Client: The target is 2,3-bisphosphoglycerate-dependent phosphoglycerate mutase from Streptococcus thermophilus.

Target sequence: MVKLVFARHGESEWNKANLFTGWADVDLSEKGTQQAIDAGKLIKEAGIEFDKAYTSVLKRAIKTTNLALEASDQLWVPVEKSWRLNERHYGGLTGKNKAEAAEQFGDEQVHIWRRSYDVLPPKMDRDDEYSAHKDRRYASLDDSVIPDAENLKVTLERALPFWEDKIAPALKDGKNVFVGAHGNSIRALVKHIKKLSDDEIMDVEIPNFPPLVFEFDEKLNVVSEYYLGK

Starting nanobody: EVQLVESGGGLVQPGGSLTLSCAASGSITNFEIMAWYRQAPGKKRELVAGITDGGIPYYMDSVKGRFTISRDNAKNSVYLQMNSLRAEDTAVYYCAAFVALSGKLPIYWGQGTLVTVSS

Modelled complex:
Amino acid sequence: MVKLVFARHGESEWNKANLFTGWADVDLSEKGTQQAIDAGKLIKEAGIEFDKAYTSVLKRAIKTTNLALEASDQLWVPVEKSWRLNERHYGGLTGKNKAEAAEQFGDEQVHIWRRSYDVLPPKMDRDDEYSAHKDRRYASLDDSVIPDAENLKVTLERALPFWEDKIAPALKDGKNVFVGAHGNSIRALVKHIKKLSDDEIMDVEIPNFPPLVFEFDEKLNVVSEYYLGK
Amino acid sequence: EVQLVESGGGLVQPGGSLTLSCAASGSITNFEIMAWYRQAPGKKRELVAGITDGGIPYYMDSVKGRFTISRDNAKNSVYLQMNSLRAEDTAVYYCAAFVALSGKLPIYWGQGTLVTVSS
Repeated sequence: MVKLVFARHGESEWNKANLFTGWADVDLSEKGTQQAIDAGKLIKEAGIEFDKAYTSVLKRAIKTTNLALEASDQLWVPVEKSWRLNERHYGGLTGKNKAEAAEQFGDEQVHIWRRSYDVLPPKMDRDDEYSAHKDRRYASLDDSVIPDAENLKVTLERALPFWEDKIAPALKDGKNVFVGAHGNSIRALVKHIKKLSDDEIMDVEIPNFPPLVFEFDEKLNVVSEYYLGK
Repeated sequence: EVQLVESGGGLVQPGGSLTLSCAASGSITNFEIMAWYRQAPGKKRELVAGITDGGIPYYMDSVKGRFTISRDNAKNSVYLQMNSLRAEDTAVYYCAAFVALSGKLPIYWGQGTLVTVSS
């Protein structure tokens, strides 16, 4: 039996400010830092030992991963970063205040952009200060792969090769795996793991704390699912 | 500059059907999303349905299964087919178009077309 632990990054400065974040490389708040440490304490209390960790190329997820591993006395565990685990790209909503968007577009429209499987937000202008097309961390990627906006479907499509090539093989090899990532990127992987429908995924929420655990048998069937400390 | 003009509103009996049309004037070939909103007397304007530039529709629960949104990008037009109309569907219906411009998220609104569902 092997364990996969998902930790959504702790609260970011833009979560605190109620802004759409996506691929904007925003740091953890003080509360978010403590949430990451507390996640590691729960991992230690549960006695979970990791063989491998994965995270995105965004600092809030990277820092959460390092803080949780440190607080569980496992900082030495190999960590692989991938753009494929980045948060959903919010397009032109990036940096916009969520309450102001709800006033402008209506609560229902904003809910659809935030939660639906296949409805795209408005695209980001490639000249935007948050555009990923000129960011050196993505320089090895074809320009057509770098999004101007994503829905959950596209998020899953770019995350799924990493699940198939890295995470699932590690689990099949008997390795316990930690994934420090983002609300929507974790939702996308959860949809895949649990075989949830497009409608079912709209109601799934991934909190900043506590971490989510999946246990798998040798054939990668889900044996259990639970939140740490609950 | 973009202008949206709705048409097709009118008086219809419960259970009846109407088709609303919205034509965009101007040279925008890239509306990211086109949508229909409605406002009943004394109520907030609310989303009814929307459709992406790729043709992916979405609906409020109150109209799902009864209304169908579609768009014709060649004509810069969006349509709302309304079937099985009910008294609570009575409202002014507004076409909206969402465009992402550098540092802005403008919404363009039509003038509205009245739909009355009444015996």

Consultant: All structures and outcomes here are predictions from a structural model, plausible but unconfirmed by measurement.

Client: Numbering sequentially along each chain, is the nanobody variant A100->W/I107->R a stronger or weaker binder than the start?

Consultant: Weaker, by prediction. In the binder's CDR3, A100 grazes target P122 and K123, while I107 rests against target Q104 and F105. With both mutations, the binder has no reliable placement. Added bulk or a charge beside the target's aromatic ring could be responsible, but this candidate cannot separate them.

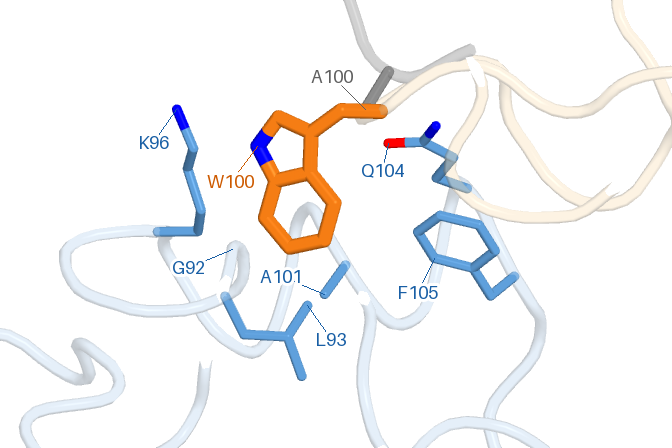
A100->W near target L93, Q104 and F105, with the old binder overlaid on the new pose, the old side chain gray, the new one orange and target residues blue. Dashes in these pictures mark polar contacts in a single prediction; some don't hold up in repeat predictions, and the text doesn't count them.

Client: Is the F98->H variant a weaker or stronger partner for the target?

Consultant: Weaker, the model suggests. F98 in CDR3 lies against target F105 and W113, whereas histidine leaves the pose uncertain. Its smaller, more polar ring probably suits that hydrophobic patch poorly.

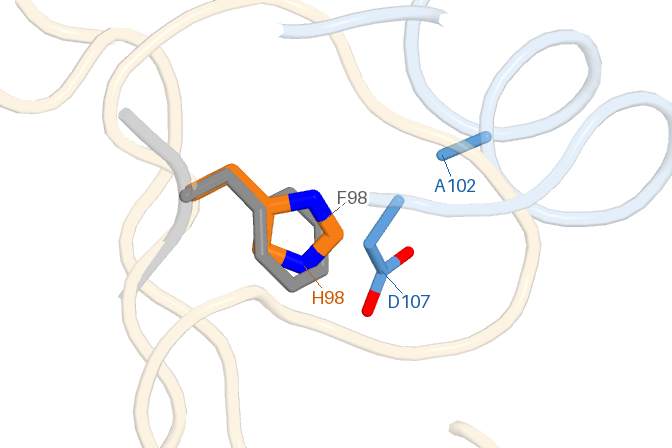
F98->H, with the binders overlaid, near target A102 and D107.

Client: Does Y58->L favor or disfavor binding?

Consultant: It is predicted to disfavor binding. Y58 in CDR2 hydrogen-bonds to target Q109 and sits against Q109, I112 and V119. Leucine is hydrophobic but lacks the ring and hydroxyl, which may be why no dependable pose emerges.

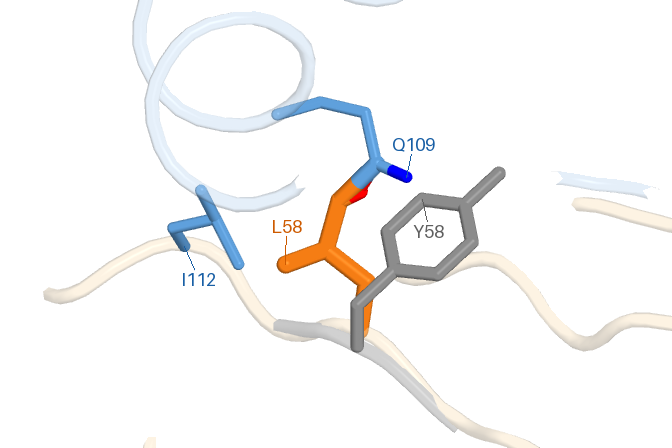
Y58->L in overlay, beside target Q109 and I112.

Client: Is Y58->Q an improvement over the baseline, the best design so far?

Consultant: No, it's a predicted step backward, with the binder's position unresolved. Glutamine can form hydrogen bonds, but presumably cannot replace the broad surface that tyrosine offers target I112 and V119.

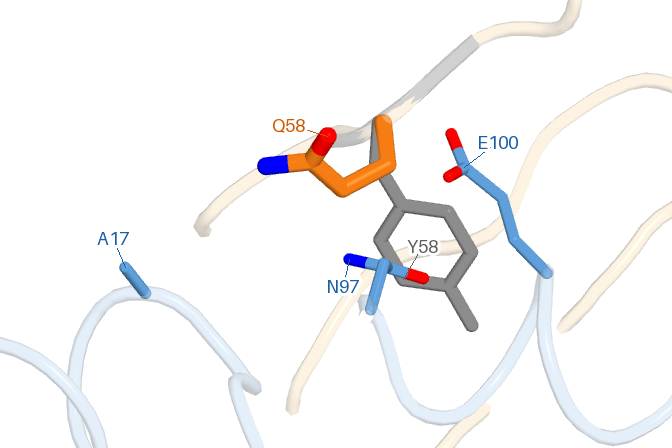
Y58->Q in overlay, with target A17, N97 and E100.

Client: Any binding penalty from Y58->V?

Consultant: Yes, a computed penalty. The new pose is too doubtful to supply contacts, but valine's side chain cannot hydrogen-bond to target Q109 and is probably too short to cover tyrosine's patch.

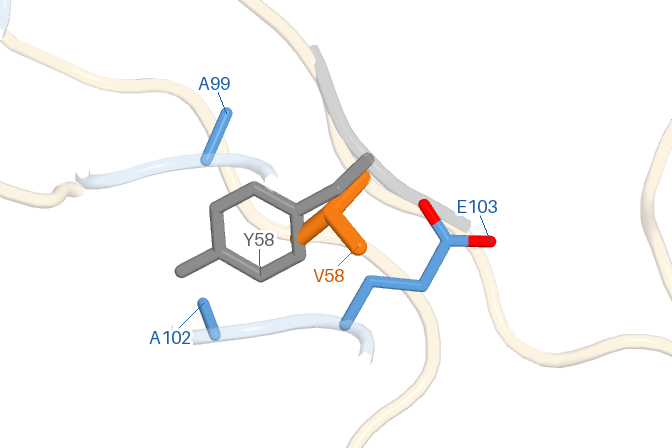
Y58->V in overlay, with target A99, A102 and E103.

Client: Can you tell me whether I107->M improves or worsens binding?

Consultant: It worsens predicted binding. Isoleucine leans on target Q104 and F105, while the methionine candidate finds no settled position. A flexible, unbranched chain may fit there less snugly.

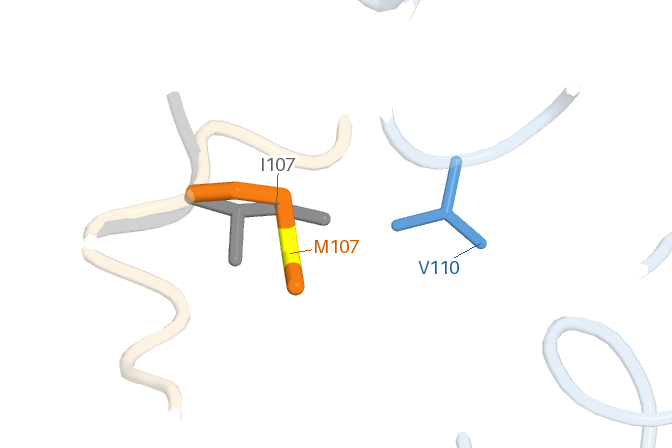
I107->M in overlay, near target V110.

Client: Is the I107->L variant a stronger or weaker binder than the baseline?

Consultant: Weaker in the model, with no trustworthy pose. Leucine matches isoleucine in size and hydrophobicity, so the contact with target Q104 and F105 may depend on where the side chain branches.

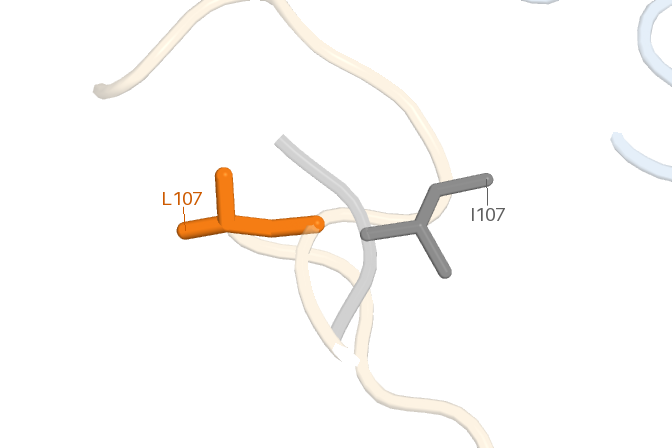
I107->L in overlay, with no target residue close enough to draw.

Client: Does A100->T make a weaker or stronger partner?

Consultant: Weaker, it appears from the prediction. Alanine only brushes target P122 and K123, and threonine's contacts cannot be assigned reliably. The binder's loop may need a small residue here, though such slight contact does not explain the result.

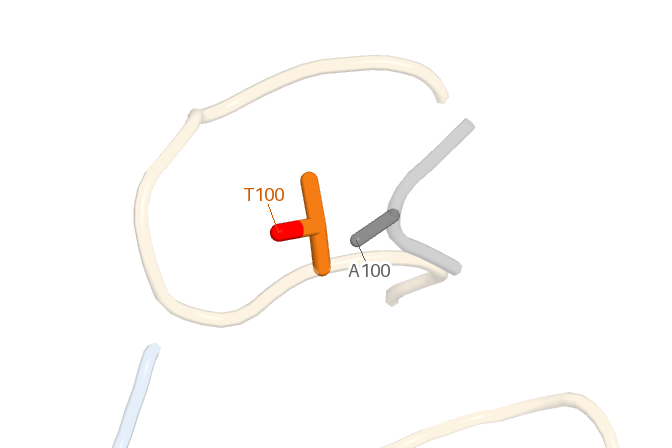
A100->T in overlay, with no target residue within drawing distance.

Client: Does D53->E/Y58->V favor or disfavor binding?

Consultant: It is expected to disfavor binding. D53 in CDR2 just reaches target K123, Y58 engages target Q109, I112 and V119, and the mutated pair gives no clear arrangement. Y58->V is unfavorable alone, so glutamate fails to rescue it, but its own effect is unknown.

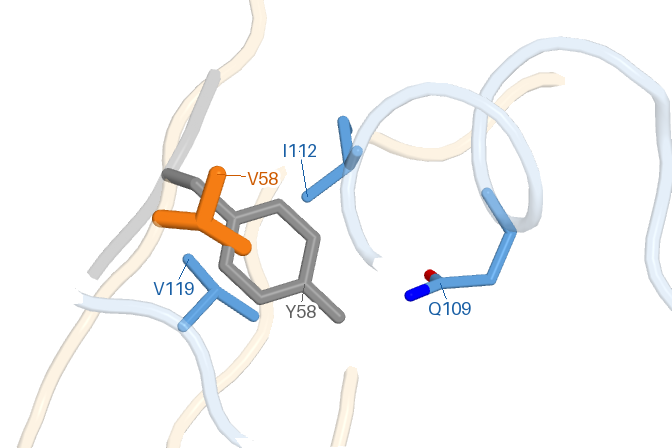
Y58->V beside target Q109, I112 and V119.

Client: Is Y58->S an improvement over the baseline?

Consultant: No, it's modelled as a step backward, and its placement is doubtful. Serine keeps a hydroxyl on a much shorter side chain. Taken with leucine, glutamine and valine, this suggests that the target surface around Q109 needs tyrosine's combination of reach, flat surface and polar tip.

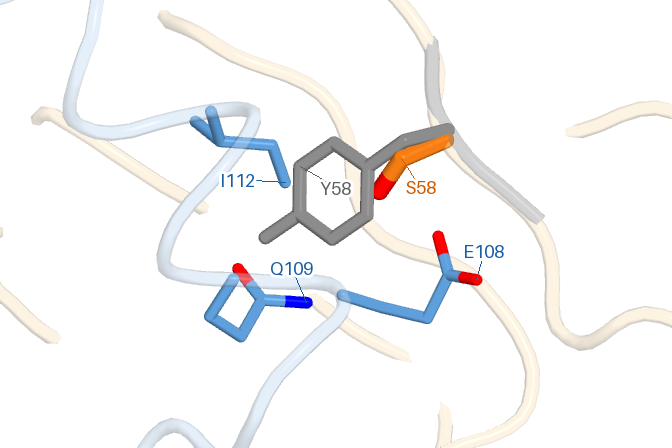
Y58->S in overlay, with target E108, Q109 and I112.

Client: Any binding penalty from L105->F/I107->Y?

Consultant: Yes, a predicted penalty. Binder L105 nestles among target L93, F105 and P122, its backbone hydrogen-bonding to Q104, and binder I107 also touches target F105. With aromatics at both positions, the complex is poorly defined. Crowding is plausible, though neither mutation can be singled out.

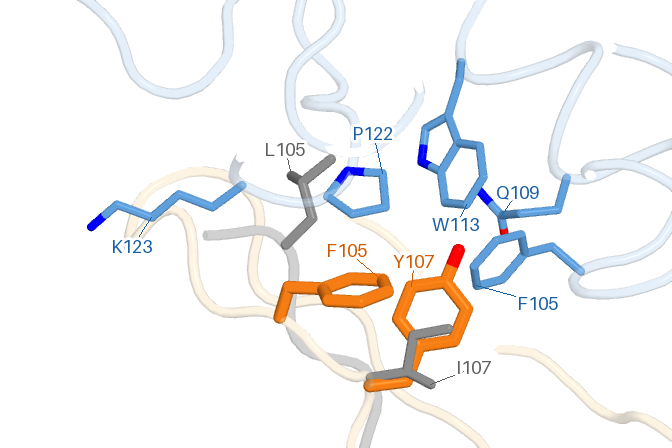
L105->F/I107->Y in overlay, with target F105, W113 and P122.

Client: Does L105->W improve or worsen binding?

Consultant: It worsens computed binding and leaves no convincing pose. Tryptophan may be too large for the space leucine occupies between target L93, F105 and P122. The starting design is still the baseline.

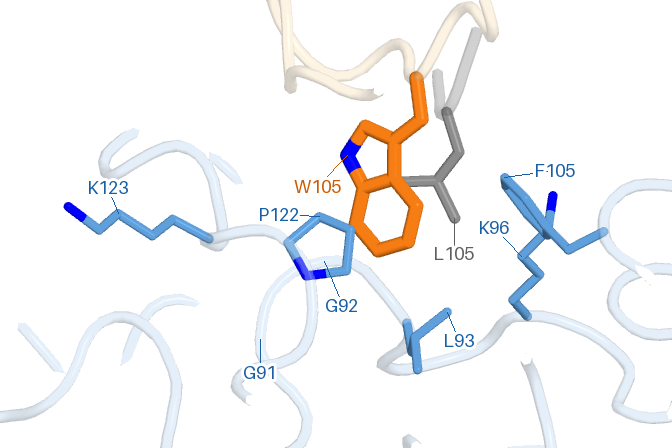
L105->W among target L93, K96, F105 and P122.

Client: Is the S102->R variant a stronger or weaker binder than the baseline?

Consultant: Far stronger, by prediction, and it becomes the baseline. S102 in CDR3 hydrogen-bonds to target D125 through both backbone and side chain, while arginine keeps only the backbone bond. These contacts do not explain the gain. A positive charge may suit the acidic target loop carrying D125 and D128, although no salt bridge from arginine appears.

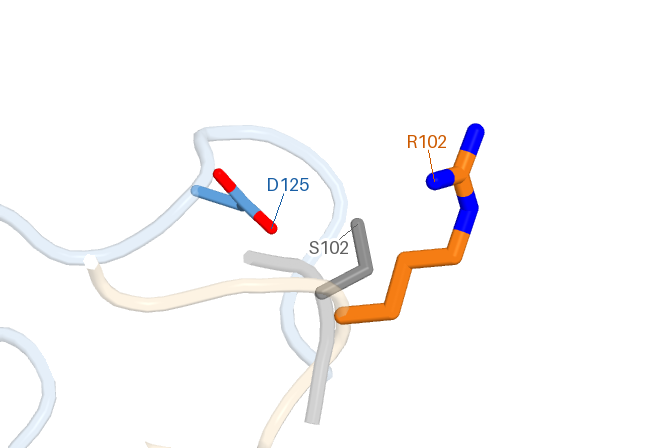
S102->R beside target D125.

Client: Is the E32->D/P106->L variant a weaker or stronger partner?

Consultant: Stronger, the model suggests, and both mutations carry forward. In CDR1, D32 keeps glutamate's contact with target P122 and K123 and its hydrogen bond to the K123 backbone, and adds a salt bridge to K123. Binder P106 skims target Q104, whereas L106 makes no lasting contact.

Elsewhere, binder L105 gains contact with target W113 but loses its backbone bond to Q104, while binder F98 and I107 part from target Q109 and Q104, respectively. The shorter acid may meet the lysine better, and replacing proline may relax CDR3, but neither effect is isolated.

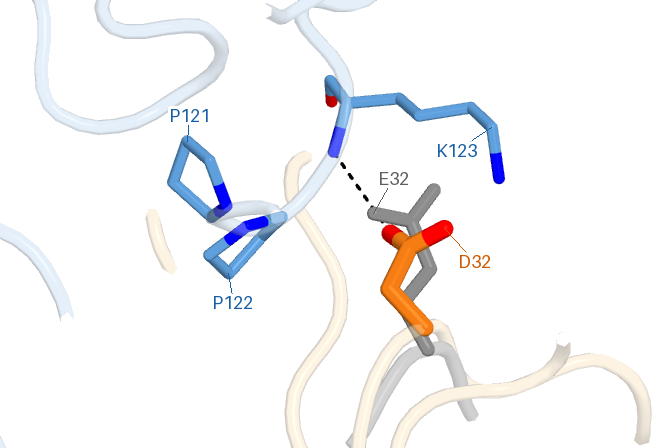
E32->D beside target P121, P122 and K123.

Client: Does F98->Y favor or disfavor binding?

Consultant: It does neither in the prediction, so the baseline stays. Tyrosine retains contact with target F105 and W113, reaches P122 and Q109, and hydrogen-bonds to Q109. Binder K44 gains a salt bridge to target D107, and binder R45 and I107 engage target Q104, while binder L105 loses target W113. The added contacts bring no clear benefit, perhaps because burying a hydroxyl costs it favorable interactions with water.

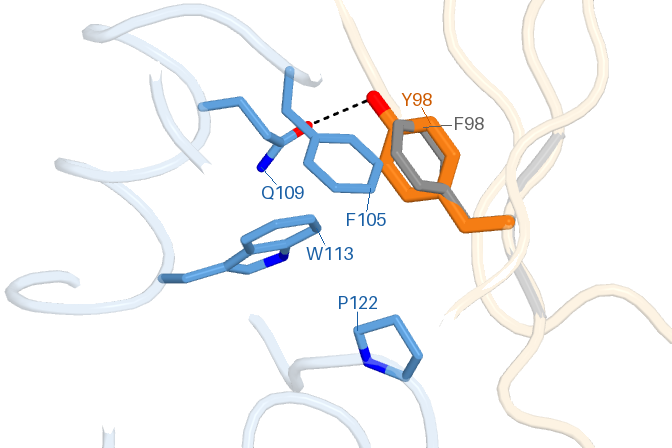
F98->Y among target F105, Q109, W113 and P122.

Client: Is F98->I an improvement over the baseline?

Consultant: Yes, a predicted improvement, and it is kept. Isoleucine meets target F105 and W113 just as phenylalanine does. Binder L105 regains its backbone bond to target Q104 and gives up contact with W113. Given histidine and tyrosine, I infer that this patch suits a nonpolar side chain without needing a ring, and a compact one may let CDR3 settle better.

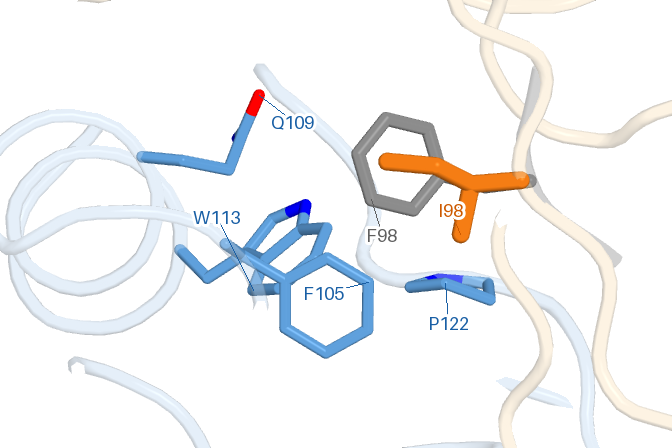
F98->I among target F105, Q109, W113 and P122.

Client: Any binding penalty from L105->M?

Consultant: None predicted, and no bonus either, so leucine stays. Methionine preserves leucine's contacts and extends to target G92, K96 and W113. Binder T52 and A100 gain contact with target V119 and P122, respectively, while binder D32 loses its packing against target K123. The cost of ordering a flexible side chain may offset the wider reach.

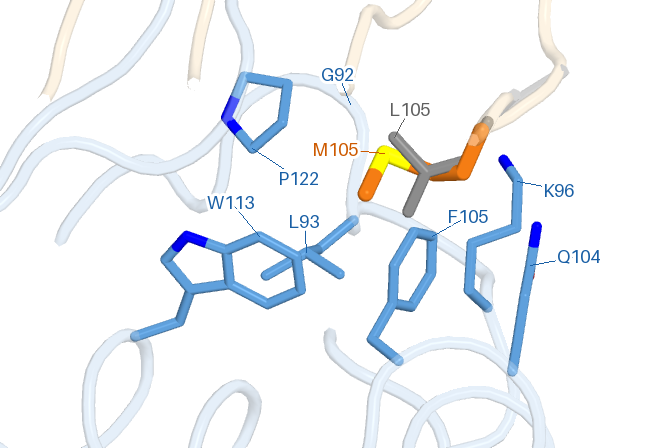
L105->M among target G92, L93, K96, F105, W113 and P122.

Client: Can you tell me whether D32->Y improves or worsens binding?

Consultant: It worsens modelled binding, so aspartate stays. Tyrosine lies against target W113, L120, P121 and P122, hydrogen-bonding to W113 and the L120 backbone, but forfeits aspartate's salt bridge and hydrogen bond to K123. Binder D53 also loses its salt bridge to that lysine, binder I98 leaves target W113, and the backbone bond to target D125 passes from binder R102 to G103.

Binder K64 gains a salt bridge to target D199, but binder E46 approaches the like-charged target E108. The large ring probably rearranges the interface at the expense of the charge pairing around target K123.

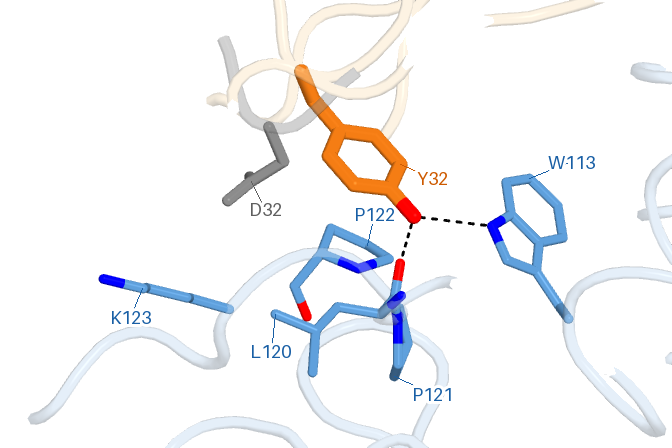
D32->Y beside target W113, L120, P121, P122 and K123.

Client: Which candidate is best overall?

Consultant: The one carrying E32->D/F98->I/S102->R/P106->L. It is predicted to bind far better than the start, with a confidently modelled interface.

Its sequence: EVQLVESGGGLVQPGGSLTLSCAASGSITNFDIMAWYRQAPGKKRELVAGITDGGIPYYMDSVKGRFTISRDNAKNSVYLQMNSLRAEDTAVYYCAAIVALRGKLLIYWGQGTLVTVSS

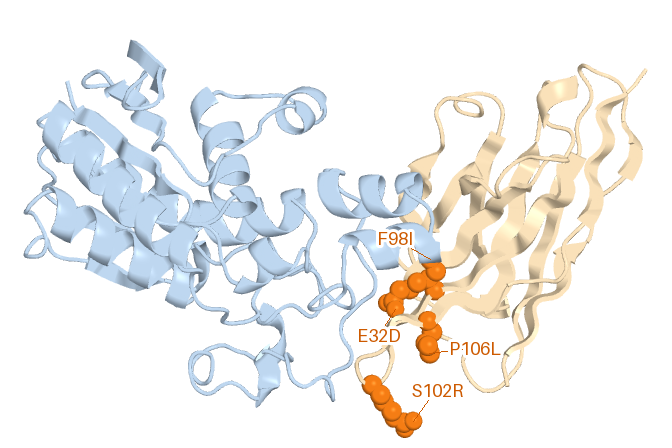
The whole final complex, with the target pale blue, the binder pale orange and side chains that differ from the start as orange spheres.

Client: What does this target want from a binder?

Consultant: The predictions favor moderately sized aliphatic side chains around target F105: isoleucine at binder 98, leucine or methionine at 105, and isoleucine at 107. They favor tyrosine at binder 58, against target Q109, I112 and V119. Binder I33, Y37, L47, I56, M60 and G103 add supporting contacts, though no candidate varies them.

Along the target loop bearing K123 and D125, the predictions favor complementary charge. Arginine at binder 102 gives the largest computed gain, and binder D32 and D53 pair with the lysine, although the benefit of D32 is seen only together with L106.

They disfavor shrinking binder Y58, enlarging A100, or placing histidine at 98, tryptophan at 105 or tyrosine at 32. Even leucine or methionine at 107 fares worse, and extra contacts alone are no sign of stronger predicted binding.